# An antibody Fv against a VapB-type antitoxin from Sulfolobaceae

Target antitoxin: MVKIKIVREWYEILRRIAQNRKISISEIIIEIMTKEEECLNLPFVSSTSFKEINVSINNKYSKAEIEDKIRYFLFCR

Starting Fv: VH: QVQLQQWGAGLLKPSETLSLTCAVYGGSISRGLWSWIRQPPGKGLEWIGEINDGGNPLYNPSLKSRVTMSVDTSKNQFSLKVSSVTAADTAVYFCARSDRGTGGMAVWGKGTTVTVSS VL: QSVLTQPPSASGTPGQRVSISCSGSSSNIGSRAVWWYQQLPGTAPKLLIFFDKKRPSGVPDRFSGSKSGTSASLAISGLRSEDEADYYCAASDRYTDGMVFGTGTKVTVL

This is the structural model for those sequences.
């Protein structure tokens, strides 16, 4: 179990993806970390508003690594 | 094994525009994150910016007003322009590729020395 | 605007351990991954450490990274003459997302 803070706009994008795939937000994050999916190349967004999430994932991944992989998946960066 | 070759004019006068190109060999520009970094003589590294394979850039805020980066997928190349140069822009300029696995700049060009005359 | 501060120099004799600090803030090192780069004289930088403490293939295990709070550290054990180089930490800022390099540390092997 890893607790992460992500930009609220990133969370909302992931939530919609999870809803469309009929899986949880934790499961989308697991797919991002474990699969070689193509990134979405969305326009970069950032803010000072954050959402805290608990992710049921192998503890070998740090909070910083998970956030970096989410960023790459959304924005290809 | 990706390799980078870079080139561009090395001697400029103040107010001119610096233009550098980096060619990608052994891989596709459609995979990766492409960066420019500079190093003034005897000083540390300064990140200039990065551009993804979709052509979306992110620039160092202190340089943003003068910097443009672009990708030419047909030539497998990416480029840097720095407008209105001064002596402060004298540096070795490196291009680099960040990869998905490390998230870091794992492949670097050899550098291009740019001198802005007084 | 963020600055990652490193000592300007560090030194040791062959076989010894040298540590290099990298001091940042809660918005960068405190919340984002740290990379380390080695720059041998007259060459381009080389990725040495990624995601705080992982090593790319080909980097010897005498190089190790660690992070605590808002500071990171690179340790070189079994110091060798070829380790004489400049070392840079790097991290992004969670608000601006731009990459910042540390001020750099010149390691001298005595």
């Amino acid at each position: 179990m890893v607790k992460i803070k992500i930009v609220r706009e990133w969370y909302e994008i992931l939530r919609r993806i999870a809803q469309n795939r009929k899986i949880s937000i934790s499961e989308i994050i697991i797919e991002i970390m474990t699969k070689e999916e193509e990134c979405l190349n969305l326009p970069f967004v950032s803010s000072t508003s954050f959402k805290e999430i608990n992710v049921s994932i192998n503890n070998k991944y740090s909070k910083a690594e998970i956030e970096d992989k989410i960023r790459y998946f959304l924005f290809c960066r | 094994q990706v390799q980078l070759q870079q080139w561009g004019a090395g001697l400029l006068k103040p107010s001119e525009t610096l233009s550098l190109t980096c060619a990608v060999y052994g891989g596709s520009i459609s995979r990766g994150l492409w960066s420019w970094i500079r190093q003034p003589p005897g000083k540390g590294l300064e990140w200039i910016g990065e551009i993804n394979d979709g052509g979306n850039p992110l620039y160092n805020p202190s340089l943003k007003s003068r910097v443009t980066m672009s990708v030419d997928t047909s030539k497998n190349q990416f480029s840097l322009k720095v407008s209105s140069v001064t002596a402060a822009d004298t540096a070795v300029y490196f291009c680099a590729r960040s990869d998905r696995g490390t998230g870091g700049m794992a492949v670097w060009g050899k550098g291009t020395t740019v001198t802005v005359s007084s | 605007q963020s600055v990652l501060t490193q000592p300007p120099s560090a030194s040791g004799t062959p076989g010894q351990r040298v540590s290099i600090s990298c001091s940042g803030s809660s918005s960068n090192i405190g919340s984002r991954a740290v990379w380390w780069y080695q720059q041998l004289p007259g060459t381009a930088p080389k990725l040495l450490i990624f995601f705080d403490k992982k090593r790319p293939s080909g980097v010897p295990d005498r190089f190790s990274g660690s992070k605590s709070g808002t500071s990171a550290s690179l340790a070189i054990s079994g110091l060798r003459s070829e380790d004489e180089a400049d070392y840079y930490c790097a991290a992004s800022d969670r608000y601006t997302d731009g990459m910042v390099f540390g001020t750099g540390t010149k390691v001298t092997v005595l």

The site centred on the target's C-terminal helix and nearby loops. VH met target Asn41, Tyr72 and the end of the chain, Phe75 to Arg77. VL faced the charged Glu65, Glu67, Asp68 and Arg71, along with the stretch from Phe44 to Phe50.

Binder residues carry a VH or VL label, and unlabelled residues belong to the target. Numbering is sequential along each chain. All structures and effects on binding were computed, not measured. Each mutant was built on and compared with the baseline, the best design up to that point.

## VH and the target's C-terminal end

VH p.Leu58Tyr was predicted to impair binding. The leucine, in CDR-H2, had only grazed Arg77. The larger ring may have fitted poorly there, but the mutant gave no reliable pose to examine.

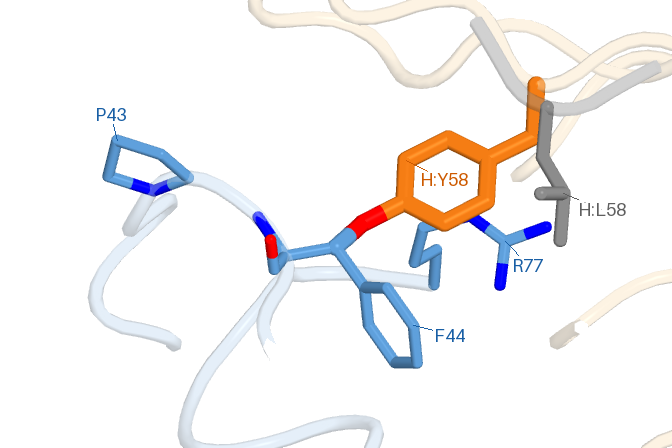
VH p.Leu58Tyr near target Pro43, Phe44 and Arg77, with the old side chain gray, the new one orange and target residues blue. Here and below, any dashes link polar atoms that lie close in one sampled model; the text follows the consensus of the predictions, so the two can differ.

VH p.Arg100Phe, in CDR-H3, was expected to reduce affinity. The arginine had rested against Tyr72. Although two aromatic rings can pack well, this mutant could not be placed with confidence, suggesting that the position needed arginine's reach or polarity.

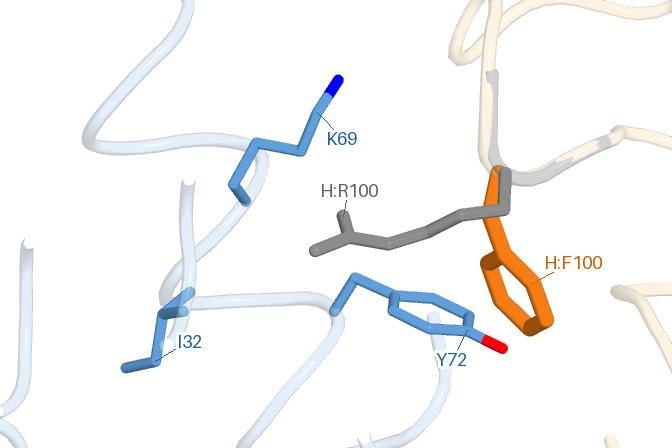
VH p.Arg100Phe laid onto the baseline pose, with target Ile32, Lys69 and Tyr72.

VH p.Glu50Leu was predicted to improve binding and became the baseline. This CDR-H2 position traded a salt bridge with Arg77 for packing against Phe44 and Phe75, which plausibly suited a hydrophobic neighbour better than a carboxylate. VH Leu33 moved from Arg77 to Tyr72 and Cys76. VH Asn52 gave up Cys76 and gained a hydrogen bond to the Leu42 backbone, while VH Asn56 lost its backbone bond to Arg77.

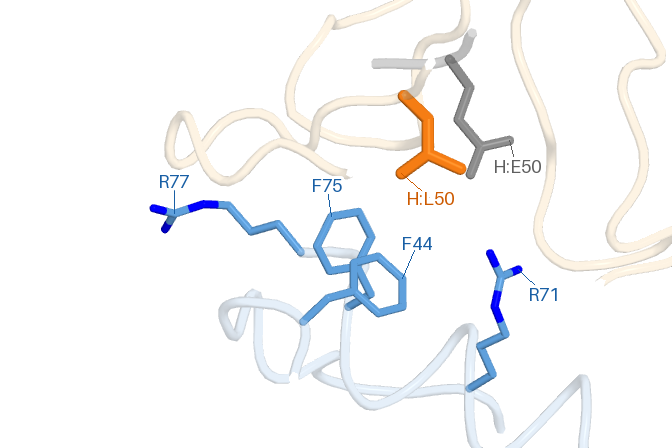
VH p.Glu50Leu among target Phe44, Arg71, Phe75 and Arg77.

## The Asn41 loop and the charged helix

The mutant VH p.Asn52Leu + VL p.Arg94Asp was expected to be a much weaker binder. VH Asn52 had hydrogen-bonded to Asn41 and the backbones of Leu42 and Phe75, which a leucine side chain cannot do. VL Arg94, in CDR-L3, had contacted Lys5 and Phe50 and formed a salt bridge with Glu67, which aspartate would tend to repel. No dependable pose emerged, and either change could have been responsible.

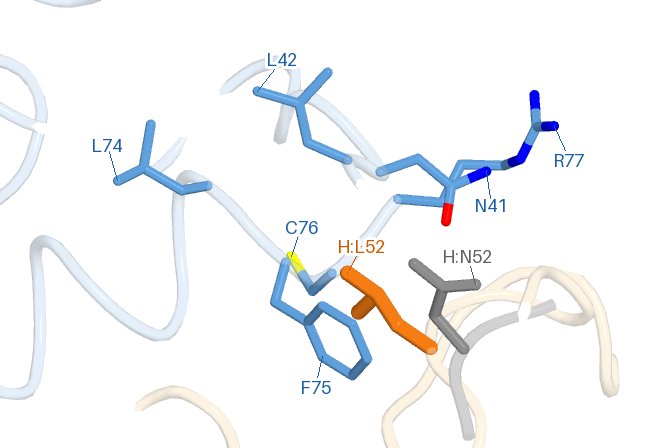
VH p.Asn52Leu laid onto the baseline pose, with target Asn41, Leu42 and Leu74 to Arg77.

For VL p.Phe51Thr, the prediction was sharply impaired binding. The CDR-L2 phenylalanine had lain against Glu65 and Lys69, whose side chains offer nonpolar stems beneath their charged tips. Threonine was probably too small to cover that surface, though its pose was uncertain.

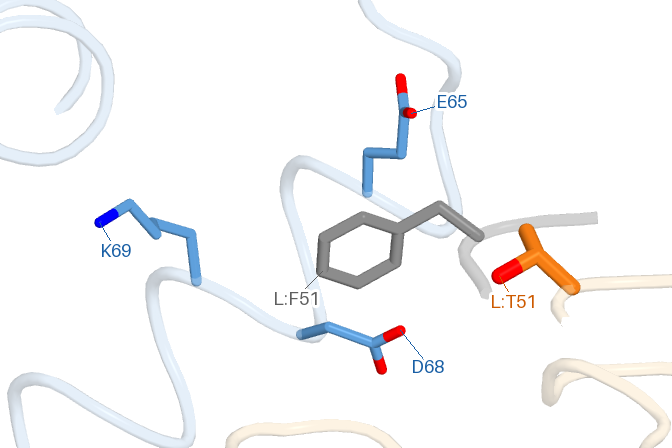
VL p.Phe51Thr beside target Glu65, Asp68 and Lys69.

Lengthening a CDR-H3 acid with VH p.Asp99Glu was expected to reduce affinity. Aspartate had brushed Tyr72, whereas glutamate held no consistent contact and the pose shifted. VL Arg32 gained salt bridges with Glu67 and Asp68, and VH Leu58 packed against Arg77. However, VH Leu50 left Phe44 and VH Asn52 lost both bonds to the target backbone, losses that apparently outweighed the gains.

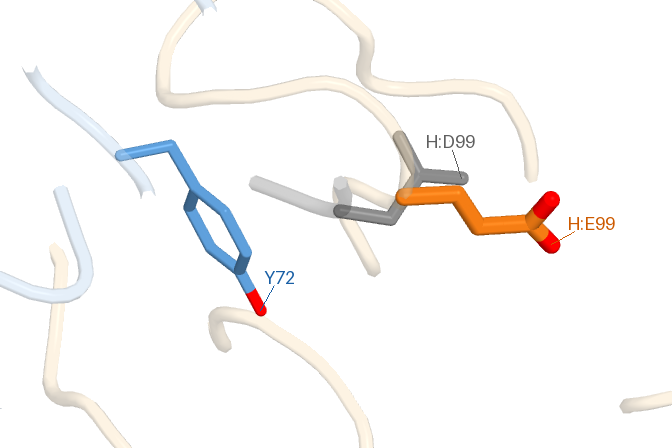
VH p.Asp99Glu next to target Tyr72.

Together, VL p.Phe51Gln + VL p.Arg94Trp were predicted to impair binding severely. The pair removed both the ring lying on Glu65 and Lys69 and the positive charge paired with Glu67. The mutant had no trustworthy pose, and the two effects could not be separated.

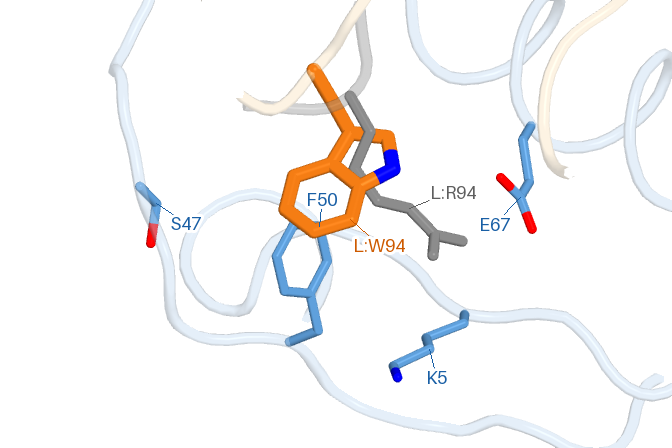
VL p.Arg94Trp laid onto the baseline pose, with target Lys5, Ser47, Phe50 and Glu67.

VL p.Ala33Asp was expected to reduce affinity greatly. The CDR-L1 alanine had sat against Ala64, with its backbone hydrogen-bonded to Asp68. The new complex was poorly defined, but a larger, negative side chain probably suited this close approach to an acidic surface badly.

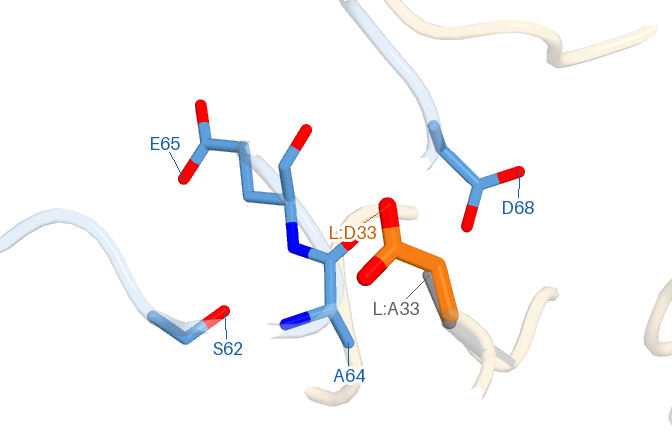
VL p.Ala33Asp laid onto the baseline pose, with target Ser62, Ala64, Glu65 and Asp68.

With VL p.Phe51Arg + VL p.Ser92Gln, the Fv was expected to be a far weaker binder. Arginine might have paired with Glu65, but it replaced the ring packed there. Glutamine added bulk in CDR-L3, where serine had only skimmed Asp68 and Arg71. No convincing pose was found, and the share due to each change remained unknown.

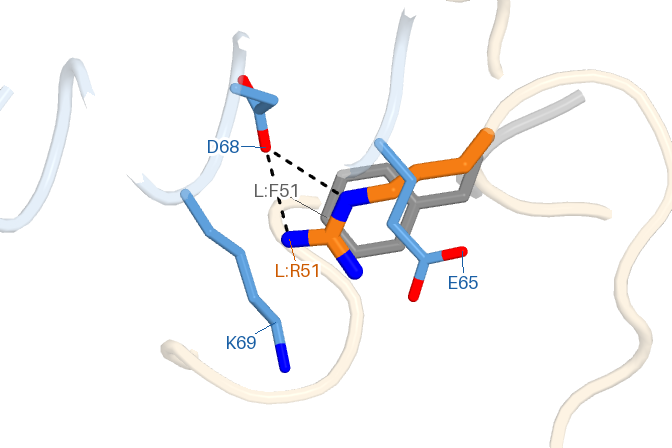
VL p.Phe51Arg beside target Glu65, Asp68 and Lys69.

VH p.Asn52Gln was predicted to impair binding heavily. Glutamine kept the amide group but added a methylene, and the Fv could no longer be placed reliably. The hydrogen bonds to Asn41, Leu42 and Phe75 therefore seemed to depend on length as well as polarity.

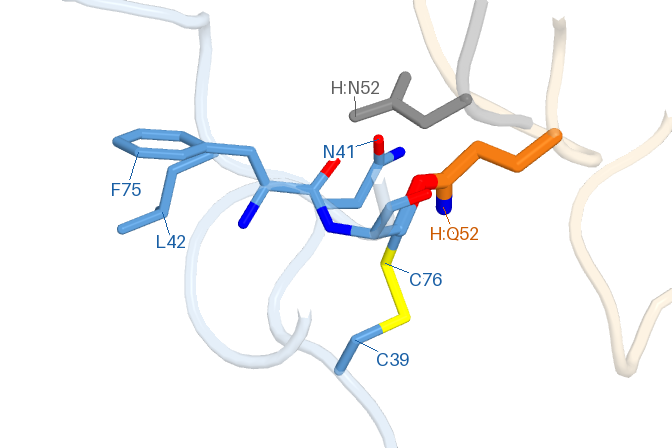
VH p.Asn52Gln among target Cys39, Asn41, Leu42, Phe75 and Cys76.

The change VL p.Phe51Glu was expected to reduce affinity steeply. It left the pose unresolved and may have introduced repulsion from Glu65. Since mutants with neutral, basic and acidic replacements all fared badly, lost aromatic packing was the likeliest common cause.

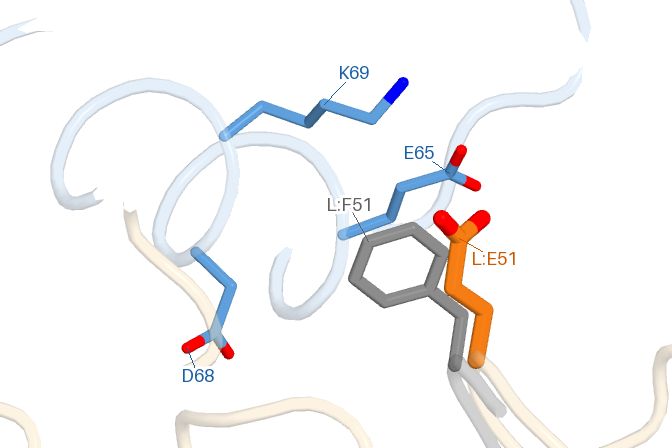
VL p.Phe51Glu laid onto the baseline pose, with target Glu65, Asp68 and Lys69.

## The VH loops around Tyr72

In CDR-H1, VH p.Ser30Asp + VH p.Leu33Phe was expected to give a much weaker binder. The serine had scarcely reached Arg77, while the leucine had nestled among Tyr72, Phe75 and Cys76. Phenylalanine may have crowded that space, but the pose was unreliable and the aspartate could also have contributed.

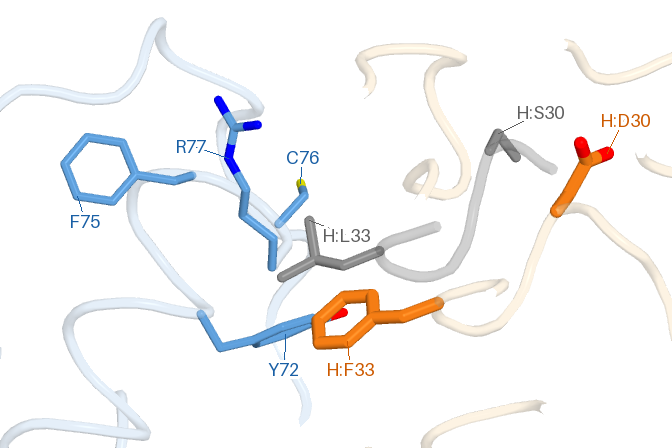
VH p.Ser30Asp + VH p.Leu33Phe with target Tyr72, Phe75, Cys76 and Arg77.

VH p.Asp99Trp was predicted to impair binding greatly. No clear pose emerged, and aspartate's slight contact with Tyr72 did not explain so large an effect. As glutamate had also fared worse, the short acid may have helped to shape CDR-H3.

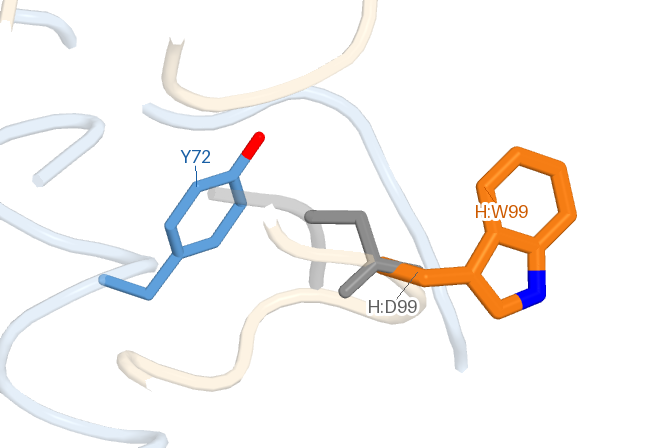
VH p.Asp99Trp next to target Tyr72.

VH p.Gly103Arg was expected to enhance affinity greatly and was carried into the baseline. Glycine had made no lasting contact from this CDR-H3 position. In a shifted pose, arginine packed against Asp68 and Tyr72, formed a salt bridge with Asp68 and hydrogen-bonded to the Arg77 backbone. These gains apparently outweighed the nearby positive charge of Arg71. Elsewhere, VH Leu33 moved from Cys76 to Arg77, VH Asn52 exchanged the Leu42 backbone for that of Cys76, and VH Leu50 lost Phe44.

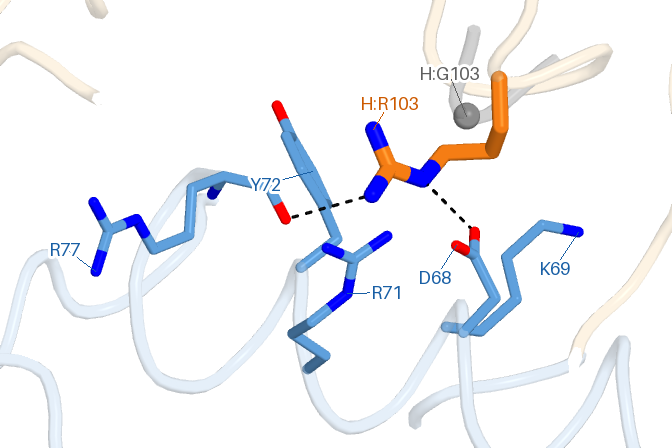
VH p.Gly103Arg among target Asp68, Lys69, Arg71, Tyr72 and Arg77.

On this baseline, VH p.Arg100Phe was again predicted to impair binding. Phenylalanine kept the arginine's packing against Glu36 and Tyr72 but lost its salt bridge with Glu36. That bridge had been absent when the change was first tried, so a broader preference for a long, polar side chain fitted both results better.

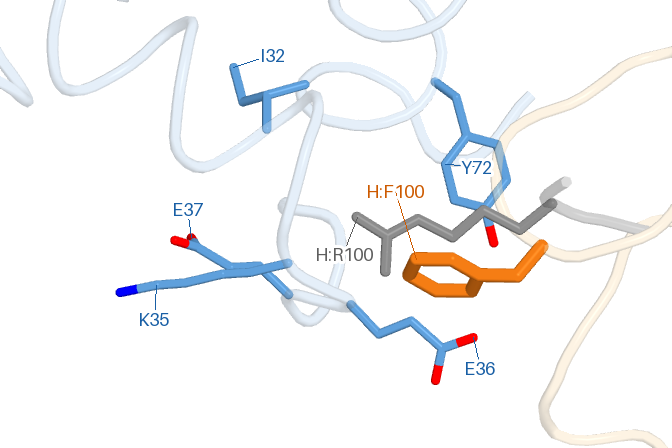
VH p.Arg100Phe with target Ile32, Lys35, Glu36, Glu37 and Tyr72.

The mutant VH p.Leu58Trp + VH p.Arg103Tyr was expected to be a weaker binder. Tryptophan lay against Arg77, as leucine had. Tyrosine packed against Lys69 and Tyr72 but lacked the Asp68 salt bridge and the bond to the Arg77 backbone, and VL Phe51 also lost Asp68. The missing polar contacts were a plausible cause, although neither change was tested alone.

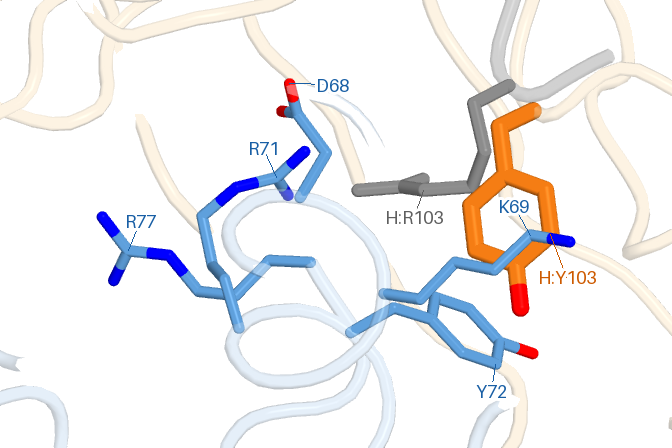
VH p.Arg103Tyr among target Asp68, Lys69, Arg71, Tyr72 and Arg77.

VH p.Asp53His + VH p.Gly101Arg was predicted to improve binding, and both changes were kept. The CDR-H2 histidine lightly touched Cys39 and Cys76, where aspartate had held no stable contact. The CDR-H3 arginine, like glycine before it, only grazed Lys69. VH Leu33 regained Cys76 and VH Arg103 reached Lys69, while VL Arg94 lost Phe50 and Glu67, and VL Asp97 lost Phe44. These contacts did not clearly explain the gain or assign it to either change.

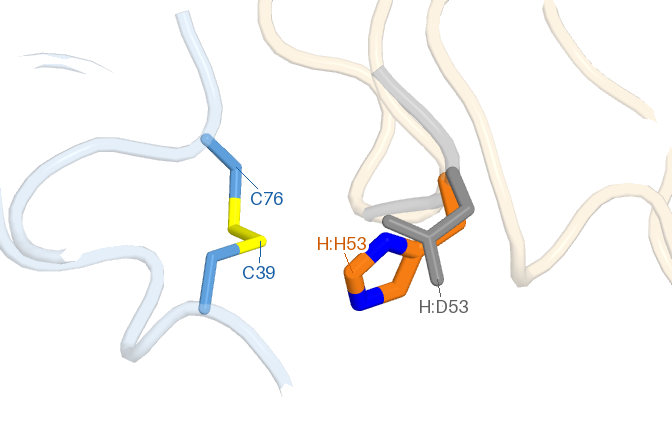
VH p.Asp53His beside target Cys39 and Cys76.

## The whole interface

The best design carried VH p.Glu50Leu + VH p.Asp53His + VH p.Gly101Arg + VH p.Gly103Arg, with VL unchanged. It had a confidently modelled interface and was expected to be a much stronger binder than the starting Fv.

Final Fv: VH: QVQLQQWGAGLLKPSETLSLTCAVYGGSISRGLWSWIRQPPGKGLEWIGLINHGGNPLYNPSLKSRVTMSVDTSKNQFSLKVSSVTAADTAVYFCARSDRRTRGMAVWGKGTTVTVSS VL: QSVLTQPPSASGTPGQRVSISCSGSSSNIGSRAVWWYQQLPGTAPKLLIFFDKKRPSGVPDRFSGSKSGTSASLAISGLRSEDEADYYCAASDRYTDGMVFGTGTKVTVL

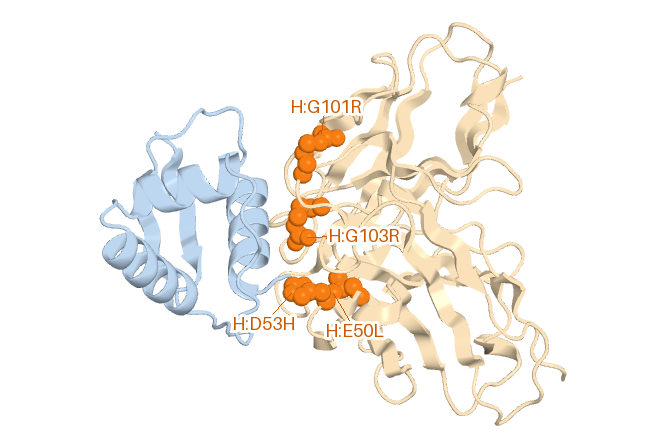
The final complex, with the target pale blue, the binder pale orange and side chains that differ from the start as orange spheres.

On the target's helix, the predictions favored arginine at VH 103, reaching Asp68 and Tyr72, and arginine over phenylalanine at VH 100, which finally touched Tyr72 and bonded to the backbones of Ile32, Lys35 and Glu37. They also favored an aromatic ring at VL 51, across Glu65, Asp68 and Lys69, and small, neutral alanine at VL 33. VL Lys54 paired with Glu65 but was never varied.

Near the target's C-terminus, the predictions favored the short amide of VH Asn52 and leucine over glutamate at VH 50, although that leucine's early contacts did not persist. VH Leu33 and VH Leu58 supplied packing there, and no mutant with a ring at either position did better. The other changes to avoid were polar or charged replacements at VL 51, an acid at VL 33, a longer or nonpolar side chain at VH 52, and added bulk at VH 99.